# Side-chain replacements in a nanobody against a transposon-transfer assisting protein

The target was a bacterial transposon-transfer assisting protein: MNIRFTIEEENIIAIYAEDSRETTLENILAAMPYMDEDMRQLAAAAVKKLQAMTDSEFSEREFILTDEE

The starting binder was a nanobody (VHH): EVQLLESGGGLVQPGGSLRLSCAASGFTFRFYIMSWVRQAPGKGPEWVSGISGGGGSTYYADSVKGRFTISRDNSKNTLYLQMNSLRAEDTAVYYCARGLAEPSLEGVDYRGQGTLVTVSS

Here is the predicted structure of the unmutated complex.
Amino acid sequence: MNIRFTIEEENIIAIYAEDSRETTLENILAAMPYMDEDMRQLAAAAVKKLQAMTDSEFSEREFILTDEE
Amino acid sequence: EVQLLESGGGLVQPGGSLRLSCAASGFTFRFYIMSWVRQAPGKGPEWVSGISGGGGSTYYADSVKGRFTISRDNSKNTLYLQMNSLRAEDTAVYYCARGLAEPSLEGVDYRGQGTLVTVSS
């Protein structure tokens, strides 16, 4: 299954990413109460997509932080 | 490389005001919760205040609530602390700090070298 992320979703995942899908999800979810609403909505969309993918799909995927200068 | 450069410290009389600044570089500033942490002589670090990435939520330790105001300008990659009604017990080195989760000492993953604030008659 090919789950597509927007550039912004990939950026937030790249910031919180660790070795596993589960740990990455935990990091994002733990941070969400402290996010502004716009960031929280972005994080929620990313979480929904991460929850829908398998651990194998996550491990094969590379999340790259895009330059924001 | 991540850099946090504090400025604005100095000597001030009790009841006075100071405004601290922190210039951030080397990371995507708007994604990070930013905090001020202080360390008084001979004491452990104390979390003072925190602010969300977009600036919509601010947090304060009880000891500074009502006297200090945290803010940020994401267009300038700069964090601020407006300190009013300063007291002798506010004397400390103040550190700019970043984190990704809870605005607390435990949530800090990088801090600057600090700026000294001395409140004395």

The site comprised helical target residues, including Asn11, Ile15, Tyr16, Tyr34 and Met39, and loop residues such as Asp36. In the starting model, the binder's CDR1 lay against Asn11, Ile15, Tyr34 and Met39, its CDR2 hydrogen-bonded to Asp36, and its CDR3 covered Ile15, Tyr16 and Tyr34. Numbering is sequential along each chain and follows no antibody scheme.

All structures and effects on binding were computational predictions, not measurements. Each variant was built on and compared with the best design so far, termed the reference.

## Contacts with target Ile15, Tyr16, Tyr34 and Asp36

Incorporating L100G was predicted to reduce affinity. Leu100 in CDR3 had packed against target Ile15 and Tyr16, with a backbone hydrogen bond to the latter. The glycine variant could not be placed reliably, perhaps because it lacked this packing and had a more flexible loop.

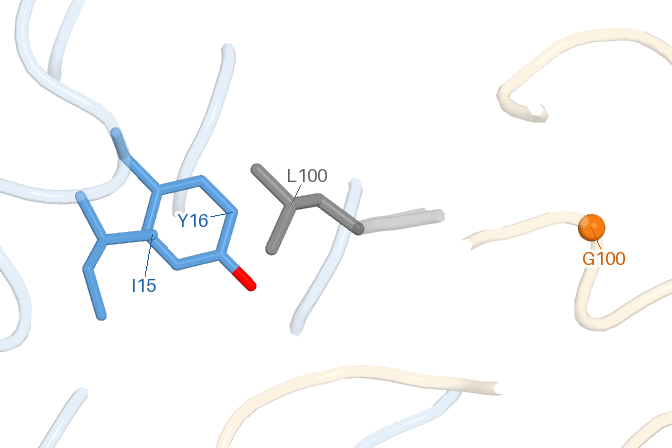
L100G overlaid on the reference pose near target Ile15 and Tyr16, with the old side chain in gray, the new residue in orange and target residues in blue. Dashes in these pictures mark polar contacts in a single prediction; some don't hold up in repeat predictions, and the text doesn't count them.

For the I33D variant, the computed affinity declined. Ile33 in CDR1 had rested against target Tyr34, and aspartate left the binding mode uncertain. A carboxylate was probably a poor substitute for hydrocarbon beside this aromatic ring.

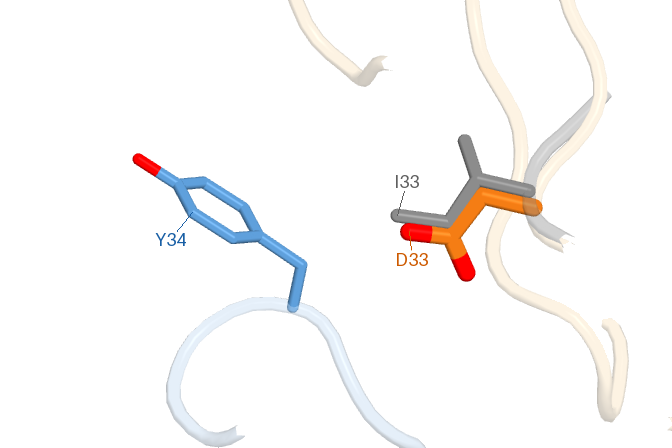
I33D overlaid on the reference pose beside target Tyr34.

When S52Y was made, the nanobody was expected to bind worse. Ser52 in CDR2 had hydrogen-bonded to target Asp36. No dependable complex emerged with tyrosine, whose bulk may not have fitted where the short serine reached its partner.

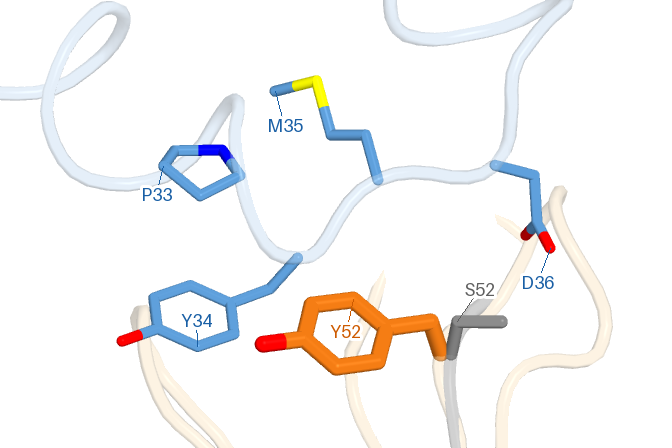
S52Y overlaid on the reference pose near target Pro33, Tyr34, Met35 and Asp36.

Incorporating L100K was predicted to boost affinity greatly, and this variant became the reference. Lysine preserved the packing against target Ile15 and Tyr16 and the backbone bond to Tyr16, while adding a hydrogen bond to the Ile15 backbone. Its methylene chain apparently stood in for leucine, with the amine supplying a polar anchor. Elsewhere, binder Arg30 gained a salt bridge to target Glu8, and binder Phe31 reached target Ile12 and Leu42.

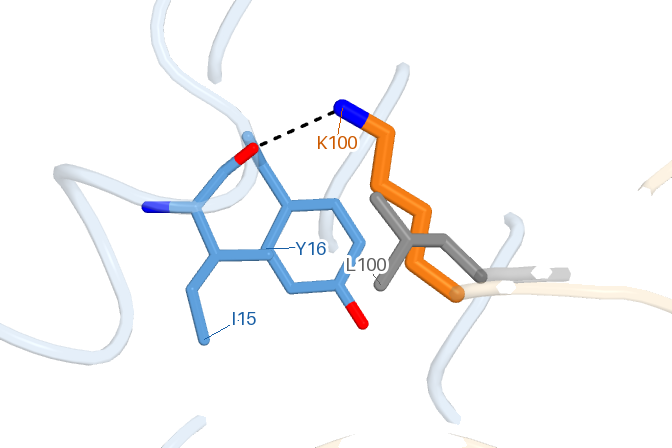
L100K beside target Ile15 and Tyr16.

For the K100V variant, the modelled affinity fell sharply. Valine still touched target Ile15 and Tyr16 and kept the backbone bond to Tyr16, but the hydrogen bond to Ile15 disappeared, as did the contacts of binder Phe31 with target Ile12 and Leu42. Nonpolar packing alone thus seemed unable to match lysine.

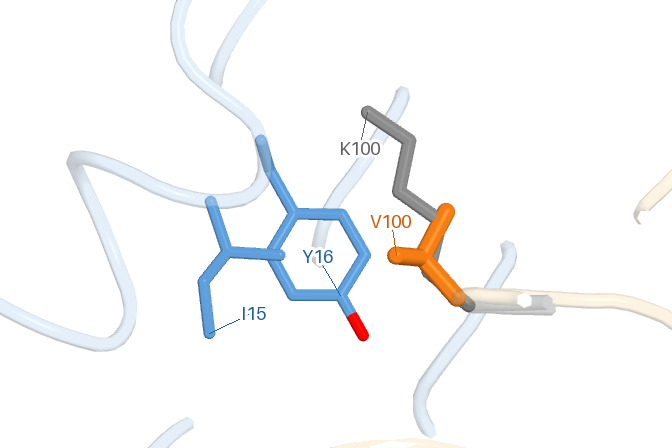
K100V beside target Ile15 and Tyr16.

When G56L was made, the nanobody was expected to bind far worse. The backbone of Gly56 in CDR2 had hydrogen-bonded to target Asp36, whereas leucine merely lay against that residue. Exchanging a polar partner for hydrocarbon beside a charge was the likely cost.

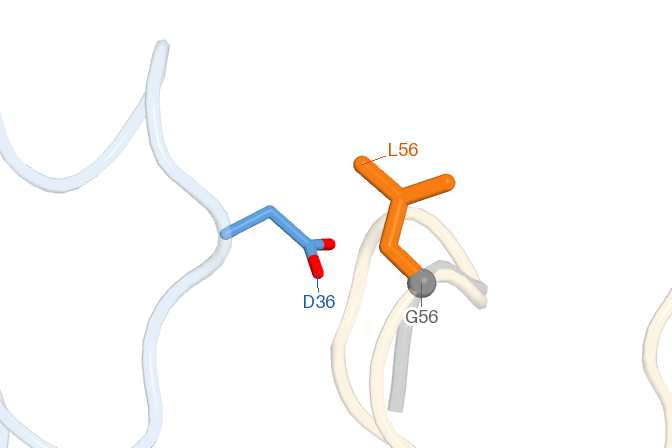
G56L beside target Asp36.

Incorporating E102S reduced the predicted affinity. Both residues at this CDR3 position contacted target Tyr34, so the local contacts offered little explanation. Binder Phe31 and Ala101 did, however, lose target Ile12 and Ala31, respectively, suggesting a shift in seating.

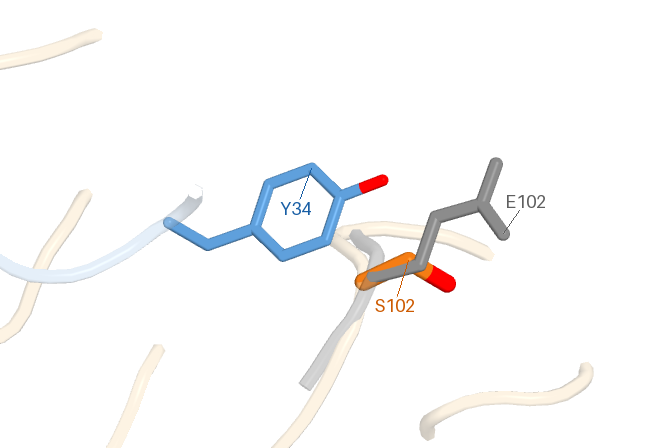
E102S beside target Tyr34.

For the K100A/E102D variant, the computed affinity declined steeply, and no reliable pose was obtained. Alanine removed the amine that had bonded to target Ile15, while aspartate shortened the side chain facing target Tyr34. The two contributions could not be separated.

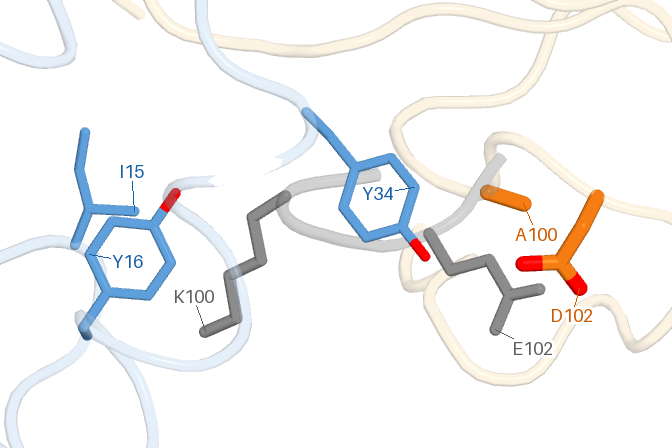
K100A/E102D overlaid on the reference pose near target Ile15, Tyr16 and Tyr34.

## The patch around target Asn11 and the flanking contacts

When F31Y/G56S was made, the nanobody was expected to bind better, and both replacements were carried forward. Tyr31 in CDR1 kept phenylalanine's contacts with target Ile12, Ile15 and Met39, gave up Leu42, and gained Leu65 and Asn11, hydrogen-bonding to the latter. Binder Ser56 retained the backbone bond to target Asp36 and added one through its hydroxyl. The backbone of binder Gly55 also engaged Asp36, although the salt bridge from binder Arg30 to target Glu8 was lost. Either new hydroxyl, or both, could have accounted for the gain.

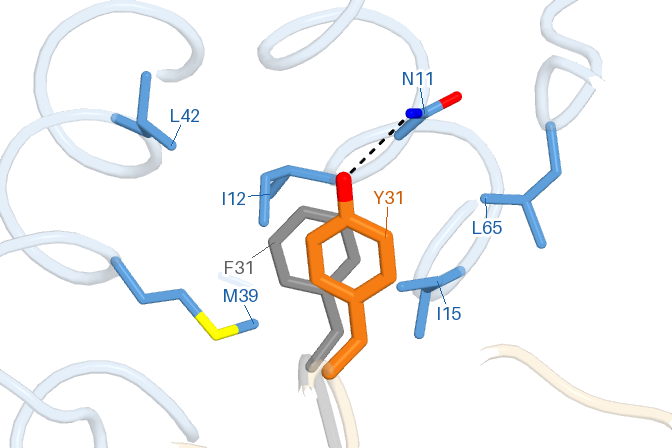
F31Y among target Asn11, Ile12, Ile15, Met39, Leu42 and Leu65.

Incorporating P103V was predicted to reduce affinity. Proline and valine both lay against target Tyr34, so the contacts did not explain the difference. The proline ring may have helped hold CDR3 in shape.

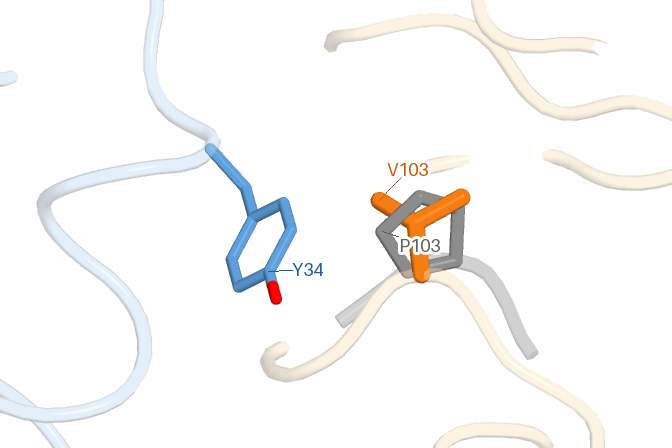
P103V beside target Tyr34.

For the S56K variant, the modelled affinity declined. Lysine kept the backbone bond to target Asp36 but replaced the hydroxyl's bond with simple packing, forming no salt bridge despite its opposite charge. Binder Gly53 and Gly55 also lost their backbone bonds to Asp36, as though the long side chain had disturbed the loop.

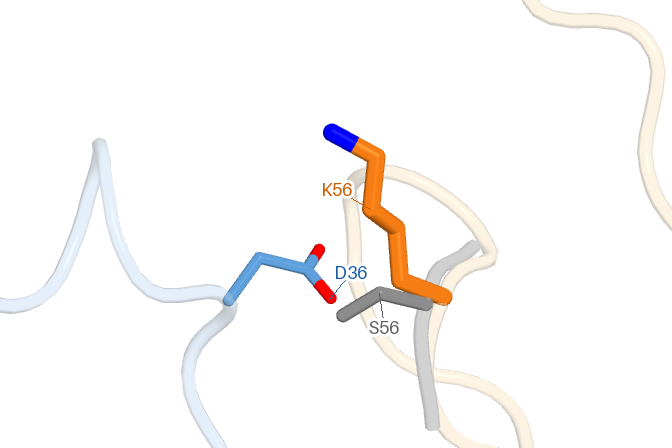
S56K beside target Asp36.

When E102L was made, the nanobody was expected to bind far worse. Glutamate had rested against target Tyr34, and although leucine can suit an aromatic neighbour, this variant yielded no trustworthy pose. Together with the serine result, this suggested that both the length and the polarity of glutamate mattered.

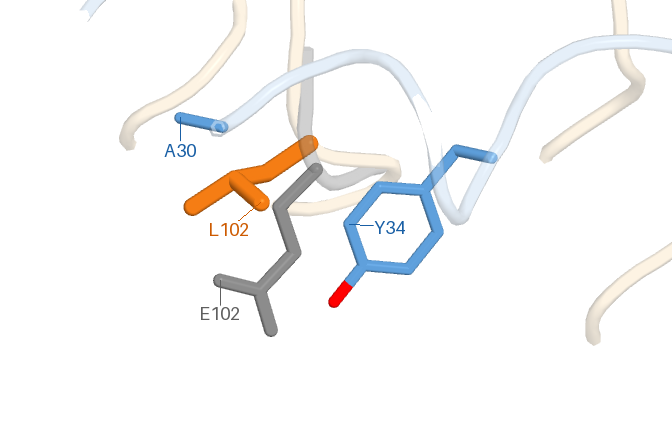
E102L near target Ala30 and Tyr34.

Incorporating Y31D greatly reduced the predicted affinity. The tyrosine had spanned target Asn11, Ile12, Ile15, Met39 and Leu65, and with aspartate the complex could not be modelled with confidence. A short, charged side chain was presumably ill suited to this largely nonpolar patch.

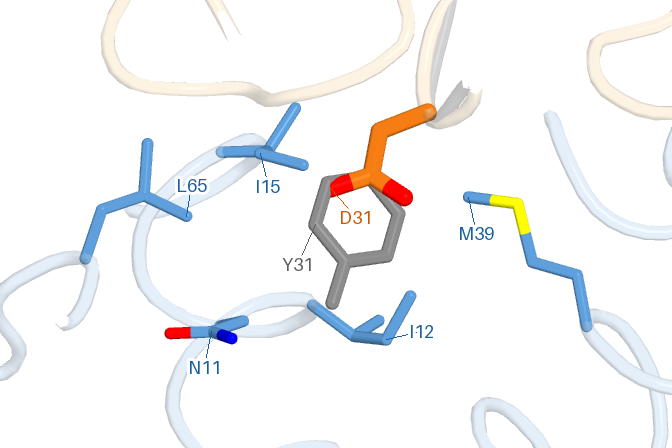
Y31D overlaid on the reference pose among target Asn11, Ile12, Ile15, Met39 and Leu65.

## The CDR1 edge and the CDR2 turn

For the T28L variant, the computed affinity improved, making it the new reference. Thr28 in CDR1 had made no consistent target contact, whereas leucine reached Asn11. Binder Arg30 regained its salt bridge to target Glu8, and binder Tyr31 now touched and hydrogen-bonded to Glu68 in the target's tail. The larger side chain appeared to extend the interface and help seat its neighbours.

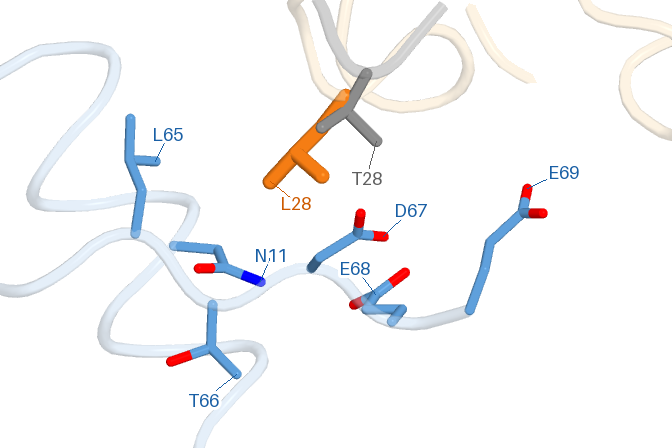
T28L with target Asn11 and the segment from Leu65 to Glu69.

When I33M/S52M was made, the nanobody was expected to bind far worse. Binder position 33 lost its contact with target Tyr34. Binder Met52 met that ring instead, but lacked serine's hydrogen bond to target Asp36, and the bond from binder Gly53 to Asp36 also vanished. A new contact between binder Leu28 and target Asp67 evidently did not compensate. Neither replacement could be assigned the loss alone.

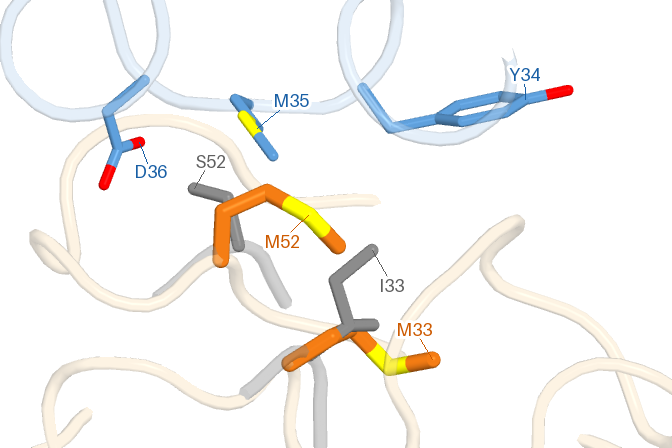
I33M/S52M near target Tyr34, Met35 and Asp36.

Incorporating Y31R was predicted to reduce affinity. Arginine formed salt bridges with target Glu8 and Asp38 and still touched Ile15 and Met39, but lost Asn11, Ile12 and Glu68. Binder Arg30 moved a salt bridge from target Glu68 to Asp67, which binder Leu28 also contacted. The added charge pairs seemed worth less than the ring's broad packing and hydrogen bond.

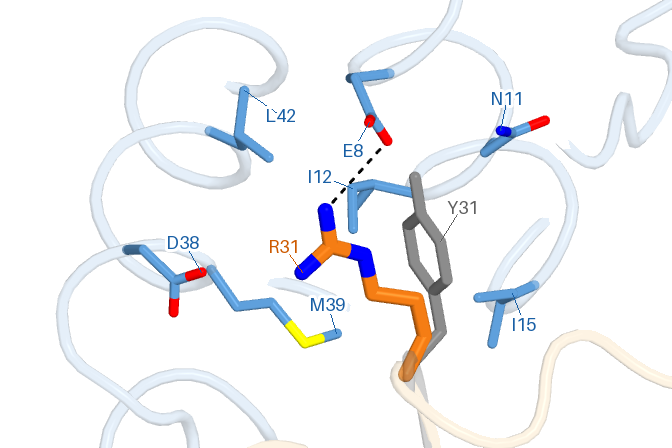
Y31R among target residues including Glu8, Asn11, Ile12, Ile15, Asp38 and Met39.

For the G54Y variant, the modelled affinity declined. Tyrosine kept the backbone bond to target Asp36 and added packing against Asp36, Asp38 and Met39. Binder Leu28 and Ser56 gained packing with target Asp67 and Asp36, respectively, while binder Tyr31 no longer packed against target Glu68. These changes did not clearly explain the result, although the CDR2 turn may have favored glycine's conformational freedom.

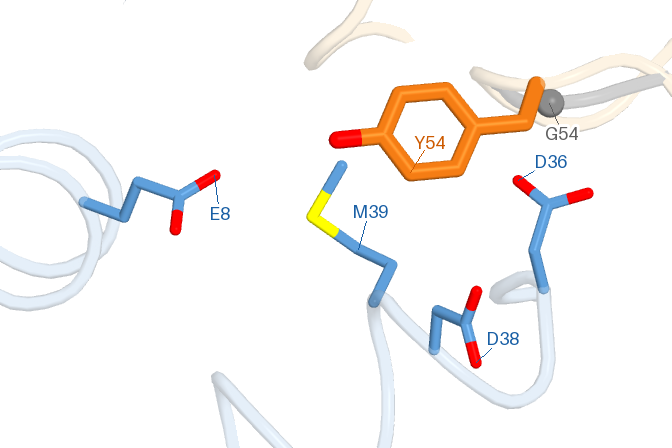
G54Y near target Glu8, Asp36, Asp38 and Met39.

When Y31A/S56G was made, the nanobody was expected to bind far worse. Alanine only grazed target Ile15 and Met39 and lost the ring's other contacts, while glycine kept just the backbone bond to target Asp36. Binder Arg30 lost its salt bridge to target Glu68, and binder Gly55 its bond to Asp36. Both loops gave up contacts, so their shares of the loss remained unresolved.

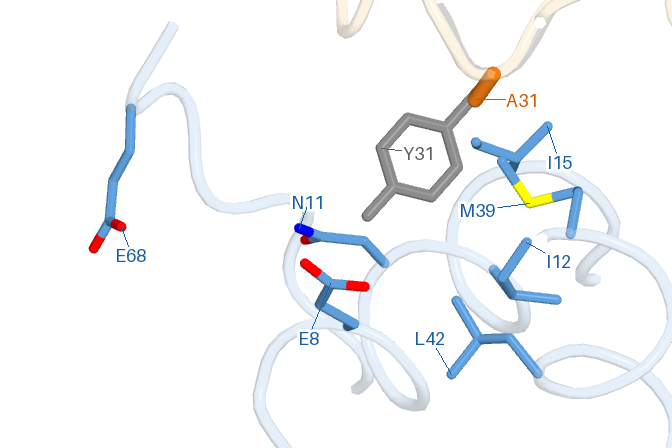
Y31A among target residues including Asn11, Ile12, Ile15, Met39 and Glu68.

## The interface as a whole

The best design carried T28L/F31Y/G56S/L100K, had a confidently modelled interface, and was predicted to bind far better than the start. Its sequence was: EVQLLESGGGLVQPGGSLRLSCAASGFLFRYYIMSWVRQAPGKGPEWVSGISGGGSSTYYADSVKGRFTISRDNSKNTLYLQMNSLRAEDTAVYYCARGKAEPSLEGVDYRGQGTLVTVSS

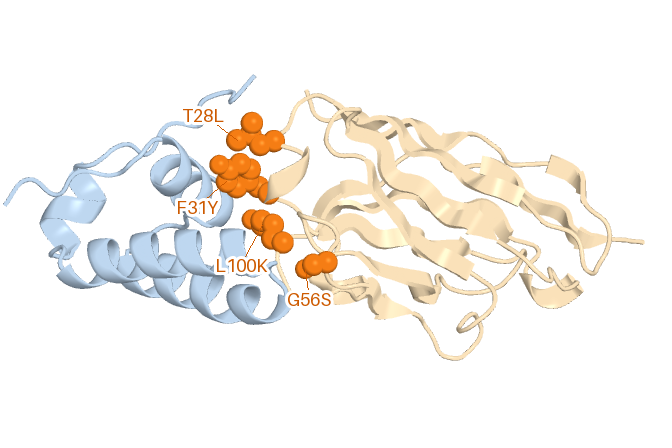
The final complex, with the target in pale blue, the binder in pale orange and the side chains that differ from the start as orange spheres.

In CDR3, the predictions favored Lys100, which combined packing against target Ile15 and Tyr16 with a hydrogen bond to the Ile15 backbone, and retention of Glu102 and Pro103 against target Tyr34. In CDR1, they favored Ile33 on that same ring, Leu28 beside target Asn11, and an aromatic residue at position 31 over target Ile12, Ile15 and Met39. The best design had tyrosine there, with binder Arg30 pairing with target Glu8 and Glu68. In CDR2, they favored small residues, with Ser52, Gly53 to Gly55 and Ser56 surrounding target Asp36 with hydrogen bonds.

The predictions argued against bulky side chains in that turn, charged residues at binder position 31, aspartate at 33, short or purely nonpolar residues at 100, and serine or leucine at 102. Additional contacts were no guarantee of better predicted binding, particularly when they displaced existing hydrogen bonds or aromatic packing.